# Nanobody edits against a bacterial MarR family transcriptional regulator

Target: MDDESTHEPTLEDFALAISLLVRRIRADAPPELREFSWTQKAVLTRLEKEGAMTSADLARAERIKPQSMSSAIASLVTMGLIERHAHPTDGRQMLIKLSAKGTKLRRTTREAKHAWLAQAITRLNKQEQALLFKAGALIARMVEDERD

Starting nanobody, numbered sequentially along the chain: QVQLVESGGGSVQAGGSLRLSCAASGNTSRLFLMGWFRQGPGKEREGVASIQLKTGSTYYTDSVKGRFTISQDNAKNTIYLQMNSLKPEDTAMYFCAGWEDSYDSDESSEFKKYWGRGTQVTVSS

Structure prediction before any mutation:
């Protein structure tokens, strides 16, 4: 039987719990991502979120120097994770997009991160699960309101 | 799944202005780029301008830079082409186009492309 905490929950305790949860979820990211540079990860994430973009748009969006962006793109193309396509209305530009392999990598990464959380939730009783999902909805609302 | 409807075409004297609109409807959430093409008499269809819907970045063919401005209203899924200082050589059928990123499993990397029916712009001397 788990011992109940005797210490009153504080704002600090709550913030720490959220930080620990995020850290634990991130720990299950596939190990091959340790081989990617920060810039390469940023490119993959941005393309997944926003779709195809030019190299200039990527550099601007991530606030990364053009030379560093160019190197990251070249490396990701060599790995088969992204592709270049002619820009439909500016023939001097290339659109960068996730390849099928890149899309699969991003999907499996998300699934791996969520696998632990899904399992951890099943170990809670039904009342605890309901409370946790309601708390999640509140957190999402608080963050969404700030963005407006 | 996506439908594109143009409006705003017409006739104008050289030096005049027109504003084209293109409204997108249907499953538009995967569109990442929208733009305008034109086809003049006896000519091939050419790109005019486009806008990346998420970043607002704009792209223009050289012959219209400084005269045409593309913009968007994300709330209405609509793009606009403001055409100023029009010339007779701008006379063409103007088509709206939209692109979505495809995630199918057949390893095809092609963008899925949608076209409007076109709107005529005529610029007289």
């Amino acid at each position: 039987m788990d011992d109940e905490s005797t210490h009153e929950p504080t704002l600090e305790d709550f913030a720490l719990a959220i930080s620990l949860l995020v850290r634990r979820i991130r720990a299950d990211a596939p190990p091959e991502l340790r081989e990617f540079s920060w810039t390469q990860k940023a490119v993959l994430t941005r393309l997944e979120k926003e779709g195809a973009m030019t190299s200039a748009d990527l550099a601007r969006a991530e606030r990364i120097k053009p030379q560093s962006m160019s190197s990251a793109i070249a490396s990701l193309v060599t790995m088969g994770l992204i592709e270049r396509h002619a820009h439909p209305t500016d023939g001097r530009q290339m659109l960068i997009k996730l390849s099928a392999k890149g899309t699969k990598l991003r999907r499996t990464t998300r699934e791996a991160k969520h696998a632990w959380l899904a399992q951890a939730i099943t170990r809670l009783n039904k009342q605890e699960q309901a409370l946790l999902f309601k708390a999640g909805a509140l957190i999402a609302r608080m963050v969404e309101d700030e963005r407006d | 799944q996506v439908q594109l409807v143009e409006s705003g075409g017409g006739s104008v004297q050289a030096g005049g202005s027109l504003r084209l609109s293109c409204a997108a409807s249907g499953n538009t959430s995967r569109l990442f780029l929208m733009g305008w093409f034109r086809q003049g008499p006896g000519k091939e269809r050419e790109g005019v301008a486009s806008i990346q819907l998420k970043t607002g970045s704009t792209y223009y063919t050289d012959s219209v830079k400084g005269r045409f401005t593309i913009s968007q209203d994300n709330a209405k899924n609509t793009i606009y082409l403001q055409m100023n200082s029009l010339k007779p050589e701008d006379t063409a059928m103007y088509f709206c186009a939209g692109w979505e990123d495809s995630y199918d499993s057949d390893e095809s990397s092609e963008f899925k492309k949608y076209w409007g029916r076109g709107t005529q712009v005529t610029v007289s001397s």

All structures and outcomes here are a model's predictions, and none has been checked by experiment.

## p.Thr28Val and p.Trp99Phe

For this variant, the predicted strength of binding shrinks relative to the starting design, which remains the incumbent. Binder position 28, in CDR1, makes no lasting contact as either residue. In CDR3, Phe99 rests against target Pro88 as tryptophan does. The binder's Asp101 loses its salt bridge to target Lys97, which may explain the decline, though neither edit can be singled out.

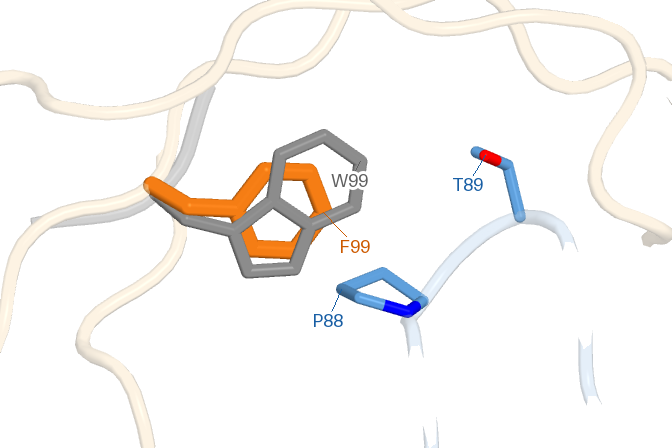
p.Trp99Phe beside target Pro88 and Thr89, with the old side chain gray, the new one orange and target residues blue. Only one of the repeated predictions is pictured each time, with dashes for its possible hydrogen bonds; the text counts only contacts that most of the models share.

## p.Thr55Ser and p.Ser109Met

Modelled with the target, this variant is seemingly a much weaker binder, and it has no reliable pose. The incumbent's Thr55, in CDR2, only grazes target Glu50, Met53 and Asp57. Its Ser109, in CDR3, hydrogen-bonds to target Glu83 and, through the backbone, to Lys97. Methionine adds bulk and lacks the hydroxyl, a possible cost.

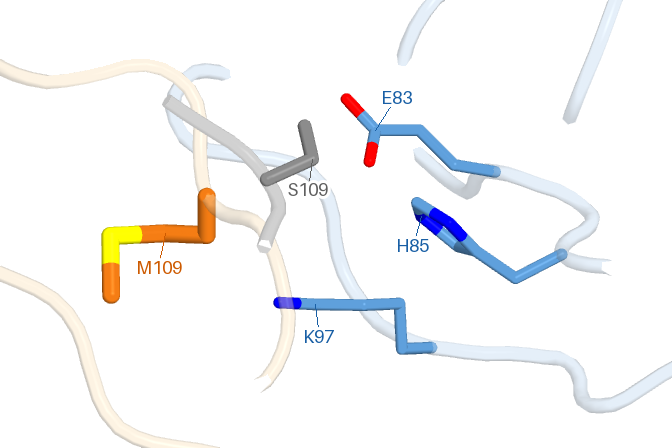
p.Ser109Met with target Glu83, His85 and Lys97.

## p.Ser50Arg and p.Tyr59Phe

The predicted call on these CDR2 edits is strongly unfavorable, with no settled placement. The incumbent's Ser50 sits against target Thr89 and hydrogen-bonds to it, so a long, charged arginine may not fit. Phenylalanine also removes the hydroxyl with which binder Tyr59 bonds to target Thr54 and Asp57.

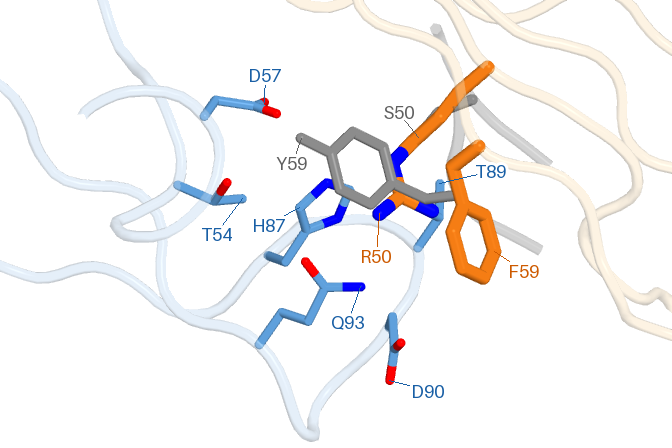
p.Tyr59Phe and p.Ser50Arg near target Thr54, Asp57, His87 and Thr89.

## p.Ser57Ala and p.Tyr59Trp

Predicted binding weakens for this variant, and its pose is uncertain. In the incumbent, Ser57 and Tyr59 of CDR2 both hydrogen-bond to target Asp57. The edits remove both hydroxyls, perhaps leaving that carboxylate short of partners, and put a larger ring where tyrosine meets target Thr54, His87 and Asp90.

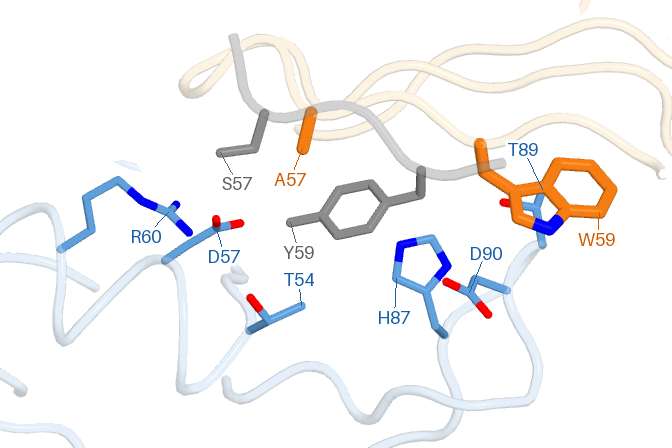
p.Tyr59Trp and p.Ser57Ala near target Thr54, Asp57 and His87.

## p.Leu33Ala and p.Ser57Lys

This variant appears to bind far more weakly in the model, which cannot place it convincingly. Alanine trims the CDR1 leucine that lies against target Pro88. Lysine could in principle pair with target Asp57, but it is much longer than the serine it replaces and may be repelled by nearby target Arg60.

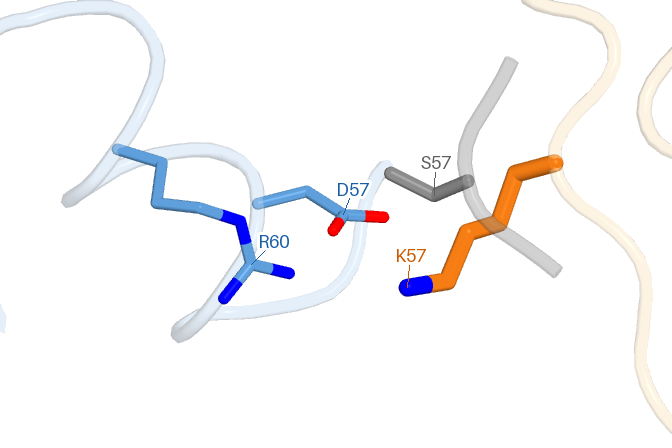
p.Ser57Lys with target Asp57 and Arg60.

## p.Phe32His, p.Thr55Asn and p.Phe111Val

The computed effect on binding is very unfavorable, and no dependable pose emerges. The incumbent's Phe32 (CDR1) and Phe111 (CDR3) both cover target Ala52 and Leu95, with Phe111 also reaching His85 and Lys97. Making one ring polar and replacing the other with a short side chain probably strips this patch of hydrophobic cover. The contribution of binder Asn55 is unknown.

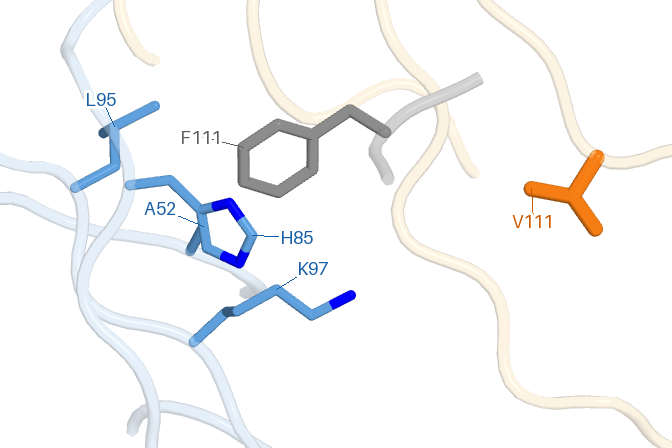
p.Phe111Val, laid onto the incumbent's pose, with target Ala52, His85, Leu95 and Lys97.

## p.Thr55Ile, p.Tyr59Ile and p.Phe111Trp

For this variant, the predicted strength of binding grows, and it becomes the incumbent. Binder Ile55 nestles against target Glu50, Met53 and Asp57, which threonine only brushes. Trp111 keeps the phenylalanine's contacts and extends to target Pro88. Ile59 gives up tyrosine's hydrogen bonds but lies against target His87, Asp90 and Gln93, so those bonds are dispensable in this combination.

Elsewhere, binder Leu33 gains target His87 and binder Gln52 bonds to the backbone of target Glu50, while framework Phe37 loses target Pro88. Fuller nonpolar contact plausibly drives the gain, but the edits share the credit.

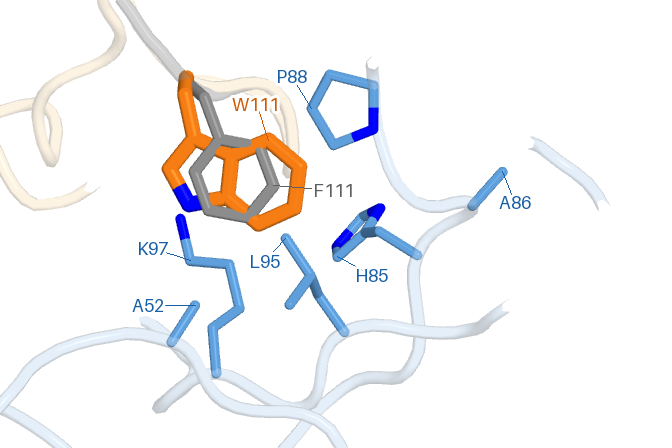
p.Phe111Trp with target Ala52, His85, Pro88, Leu95 and Lys97.

## p.Ser50Lys, p.Gln52Ile and p.Trp111Leu

In the modelled complex, this variant looks much weaker and lacks a trustworthy pose. Lysine puts a long cation against target Thr89. Isoleucine cannot make the hydrogen bonds that run from Gln52, in CDR2, to the backbone of target Glu50 and Ala52. Leucine offers less surface than tryptophan. Any of these could contribute.

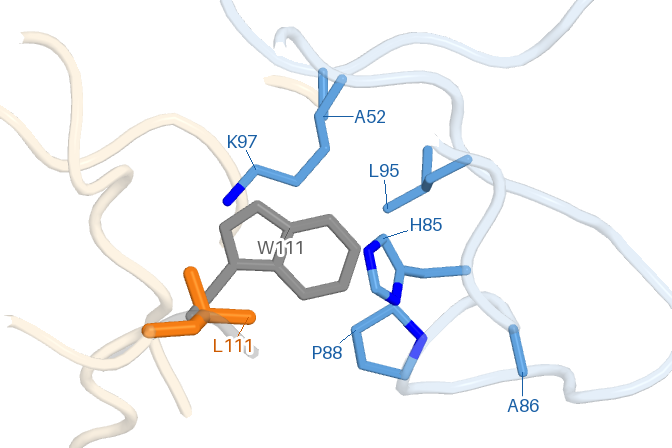
p.Trp111Leu, laid onto the incumbent's pose, with target Ala52, His85, Pro88, Leu95 and Lys97.

## p.Leu53Thr and p.Trp99Phe

The predicted call is favorable, and this variant takes over as the incumbent. Binder position 53, in CDR2, has no persistent contact before or after, and Phe99 keeps target Pro88. Binder Phe37 regains that proline, while Ile59 loses target Asp90. These shifts do not clearly explain the gain. Since p.Trp99Phe also occurs in the first, weaker variant, the result may depend on the edits around it.

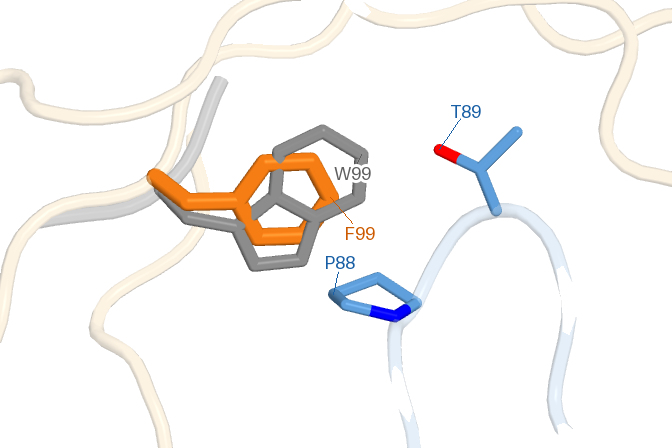
p.Trp99Phe beside target Pro88 and Thr89.

## p.Ser50His, p.Ser109Lys and p.Trp111Asp

Predicted binding falls sharply, and the model finds no clear arrangement. Aspartate replaces the binder's broad indole with a small charged group facing target Ala52, Pro88 and Leu95, probably a poor match. Histidine may crowd target Thr89. Ser109 has no stable contact in this incumbent, so the effect of lysine there is hard to read.

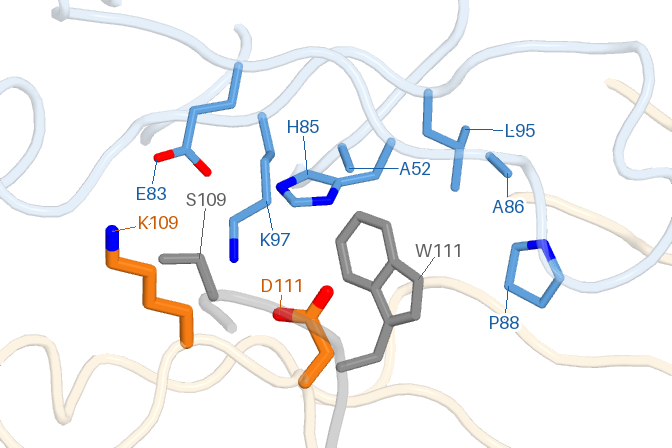
p.Trp111Asp and p.Ser109Lys, laid onto the incumbent's pose, near target Glu83, His85, Leu95 and Lys97.

## p.Asp101Glu and p.Glu110Pro

Modelled with the target, this CDR3 variant is seemingly a stronger binder, and it is the new incumbent. Binder Asp101 forms a salt bridge with target Lys97. The longer Glu101 loses that bridge but still touches the lysine, and it reaches target Ala52 and hydrogen-bonds to its backbone. Binder Pro110 sits against target His85, which glutamate hardly meets, and may stiffen the loop. Binder Ser102 adds a backbone hydrogen bond to target Lys97. Together, these contacts appear to outweigh the lost ion pair.

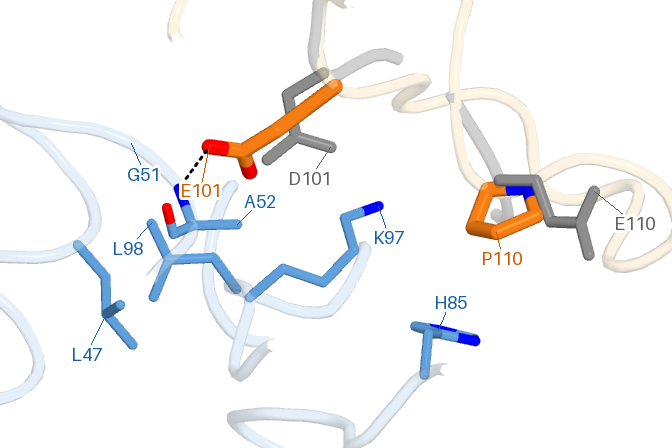
p.Asp101Glu and p.Glu110Pro with target Ala52, His85 and Lys97.

## p.Gln52Val and p.Phe99Ile

The computed verdict on binding is strongly unfavorable. Binder Val52 only skims target Ala52 and Asp57, forfeiting glutamine's backbone hydrogen bonds, while Ile99 still meets target Pro88. New bonds from binder Lys54 and Trp111 to the backbone of target Lys49 and Ala86, respectively, do not compensate. Loss of the amide is the likelier cause, though it is not tested alone.

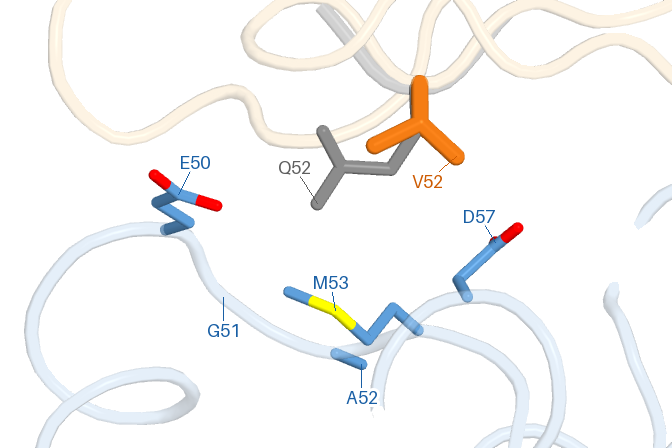
p.Gln52Val with target Glu50, Ala52 and Asp57.

## p.Ile55His and p.Trp111Asp

For this variant, the predicted strength of binding drops steeply, with no credible pose. Histidine replaces the binder's snug aliphatic contact at target Glu50, Met53 and Asp57 with a polar ring. Aspartate again removes the indole, and the nearby target Lys97 seems insufficient to make an acid worthwhile there.

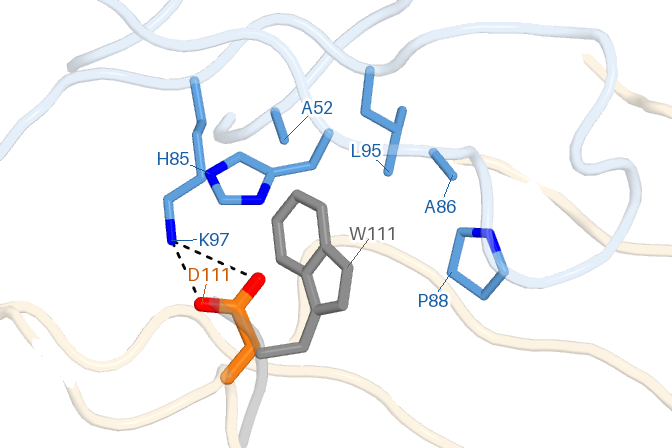
p.Trp111Asp with target Ala52, His85, Pro88, Leu95 and Lys97.

## p.Phe32His, p.Ser57Ile and p.Phe99Leu

This variant is modelled as a far weaker binder, and its placement is unresolved. Binder His32 brings polarity to target Ala52 and Leu95, Ile57 cannot hydrogen-bond to target Asp57, and Leu99 removes a ring beside target Pro88. The damage cannot be apportioned.

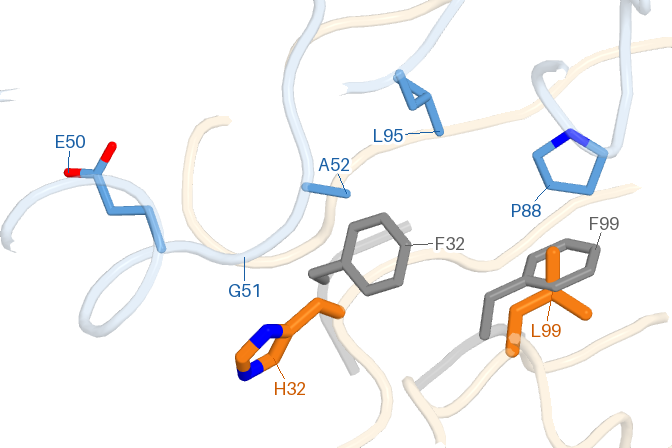
p.Phe32His and p.Phe99Leu near target Ala52, Pro88 and Leu95.

## p.Phe32Lys and p.Lys54His

The predicted call is heavily unfavorable. Binder Lys32 leaves target Ala52 and Leu95 and only brushes Lys49, Glu50 and Gly51. In CDR2, His54 retains little of lysine's contact with target Glu50. Binder Trp111 loses target His85 and Lys97, and binder Gln52 loses its bond to target Glu50. Although binder Ser50 gains a hydrogen bond to target His87, the interface seems to loosen well beyond the edited sites.

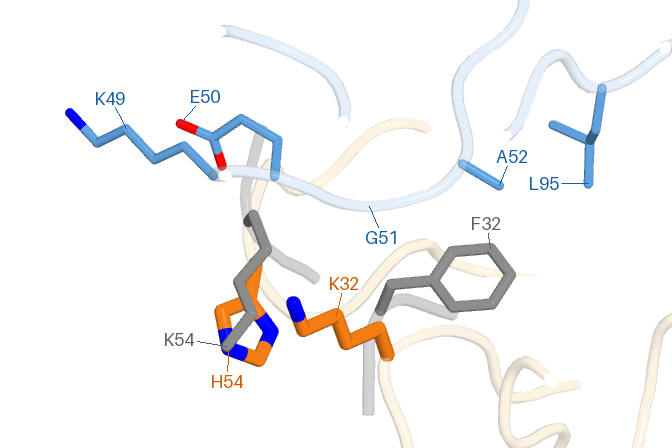
p.Phe32Lys and p.Lys54His with target Lys49, Glu50, Ala52 and Leu95.

## p.Leu33Phe and p.Ser50Asn

Predicted binding declines for this variant, and the incumbent stays. Binder Phe33 adds target Ala52 and Leu95 to leucine's contacts, and Asn50 keeps the bond to target Thr89 while reaching His87. However, binder Phe32 trades target Ala52 and Leu95 for Glu50, and Phe37 loses target Pro88. Small gains at binder Ile59 and Pro110 do not offset this. The new ring appears to displace its neighbors from surface they already cover.

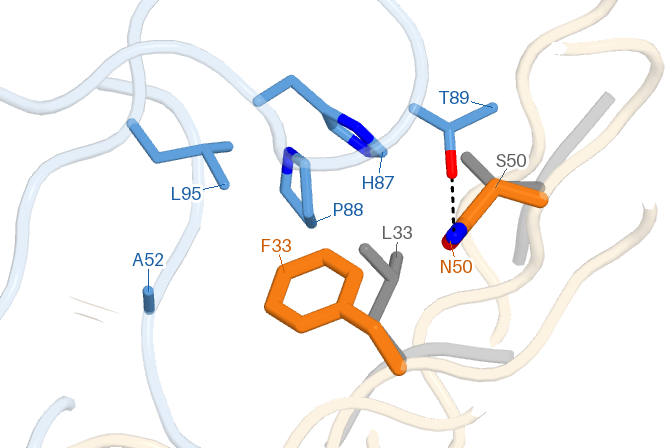
p.Leu33Phe and p.Ser50Asn with target Ala52, His87, Pro88, Thr89 and Leu95.

## Final design

The best design carries p.Leu53Thr, p.Thr55Ile, p.Tyr59Ile, p.Trp99Phe, p.Asp101Glu, p.Glu110Pro and p.Phe111Trp. It is predicted to bind far better than the starting nanobody, with a well-defined interface.

Final sequence: QVQLVESGGGSVQAGGSLRLSCAASGNTSRLFLMGWFRQGPGKEREGVASIQTKIGSTIYTDSVKGRFTISQDNAKNTIYLQMNSLKPEDTAMYFCAGFEESYDSDESSPWKKYWGRGTQVTVSS

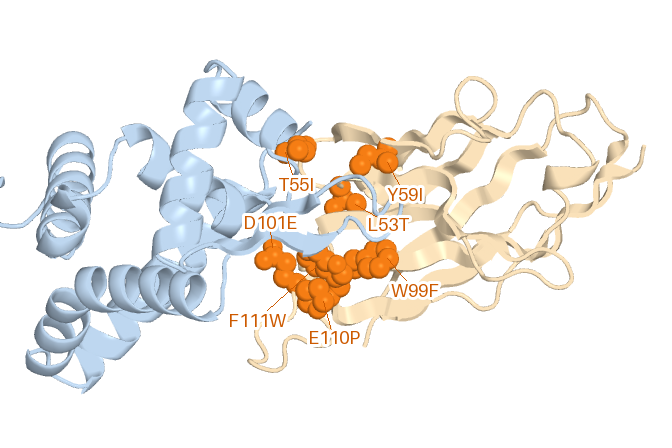
The final complex, with the target pale blue, the binder pale orange and side chains that differ from the start as orange spheres.

## What the target wants

The predictions favor aromatic cover over target Ala52 and Leu95, supplied by binder Phe32 and Trp111, with the tryptophan also spanning target His85, Pro88 and Lys97. Binder Leu33, Phe37 and Phe99 surround target Pro88. Isoleucine suits binder position 55, against target Met53, and position 59, against target His87 and Gln93. Binder Pro110 adds contact with target His85.

The favored polar contacts are binder Gln52 and Glu101 to the target backbone around Ala52, the small Ser50 and Ser57 to target Thr89 and Asp57, and the Ser102 backbone to target Lys97. Binder Lys54 rests against target Glu50, and framework Asp62 pairs with target Arg92.

Because every variant combines edits, the cautions are inferences. The predictions disfavor polar or charged residues at binder position 32, smaller or acidic ones at 111, larger ones at 50, and replacing Gln52 or Ser57. They also discourage added bulk at position 33 that pushes Phe32 off its patch.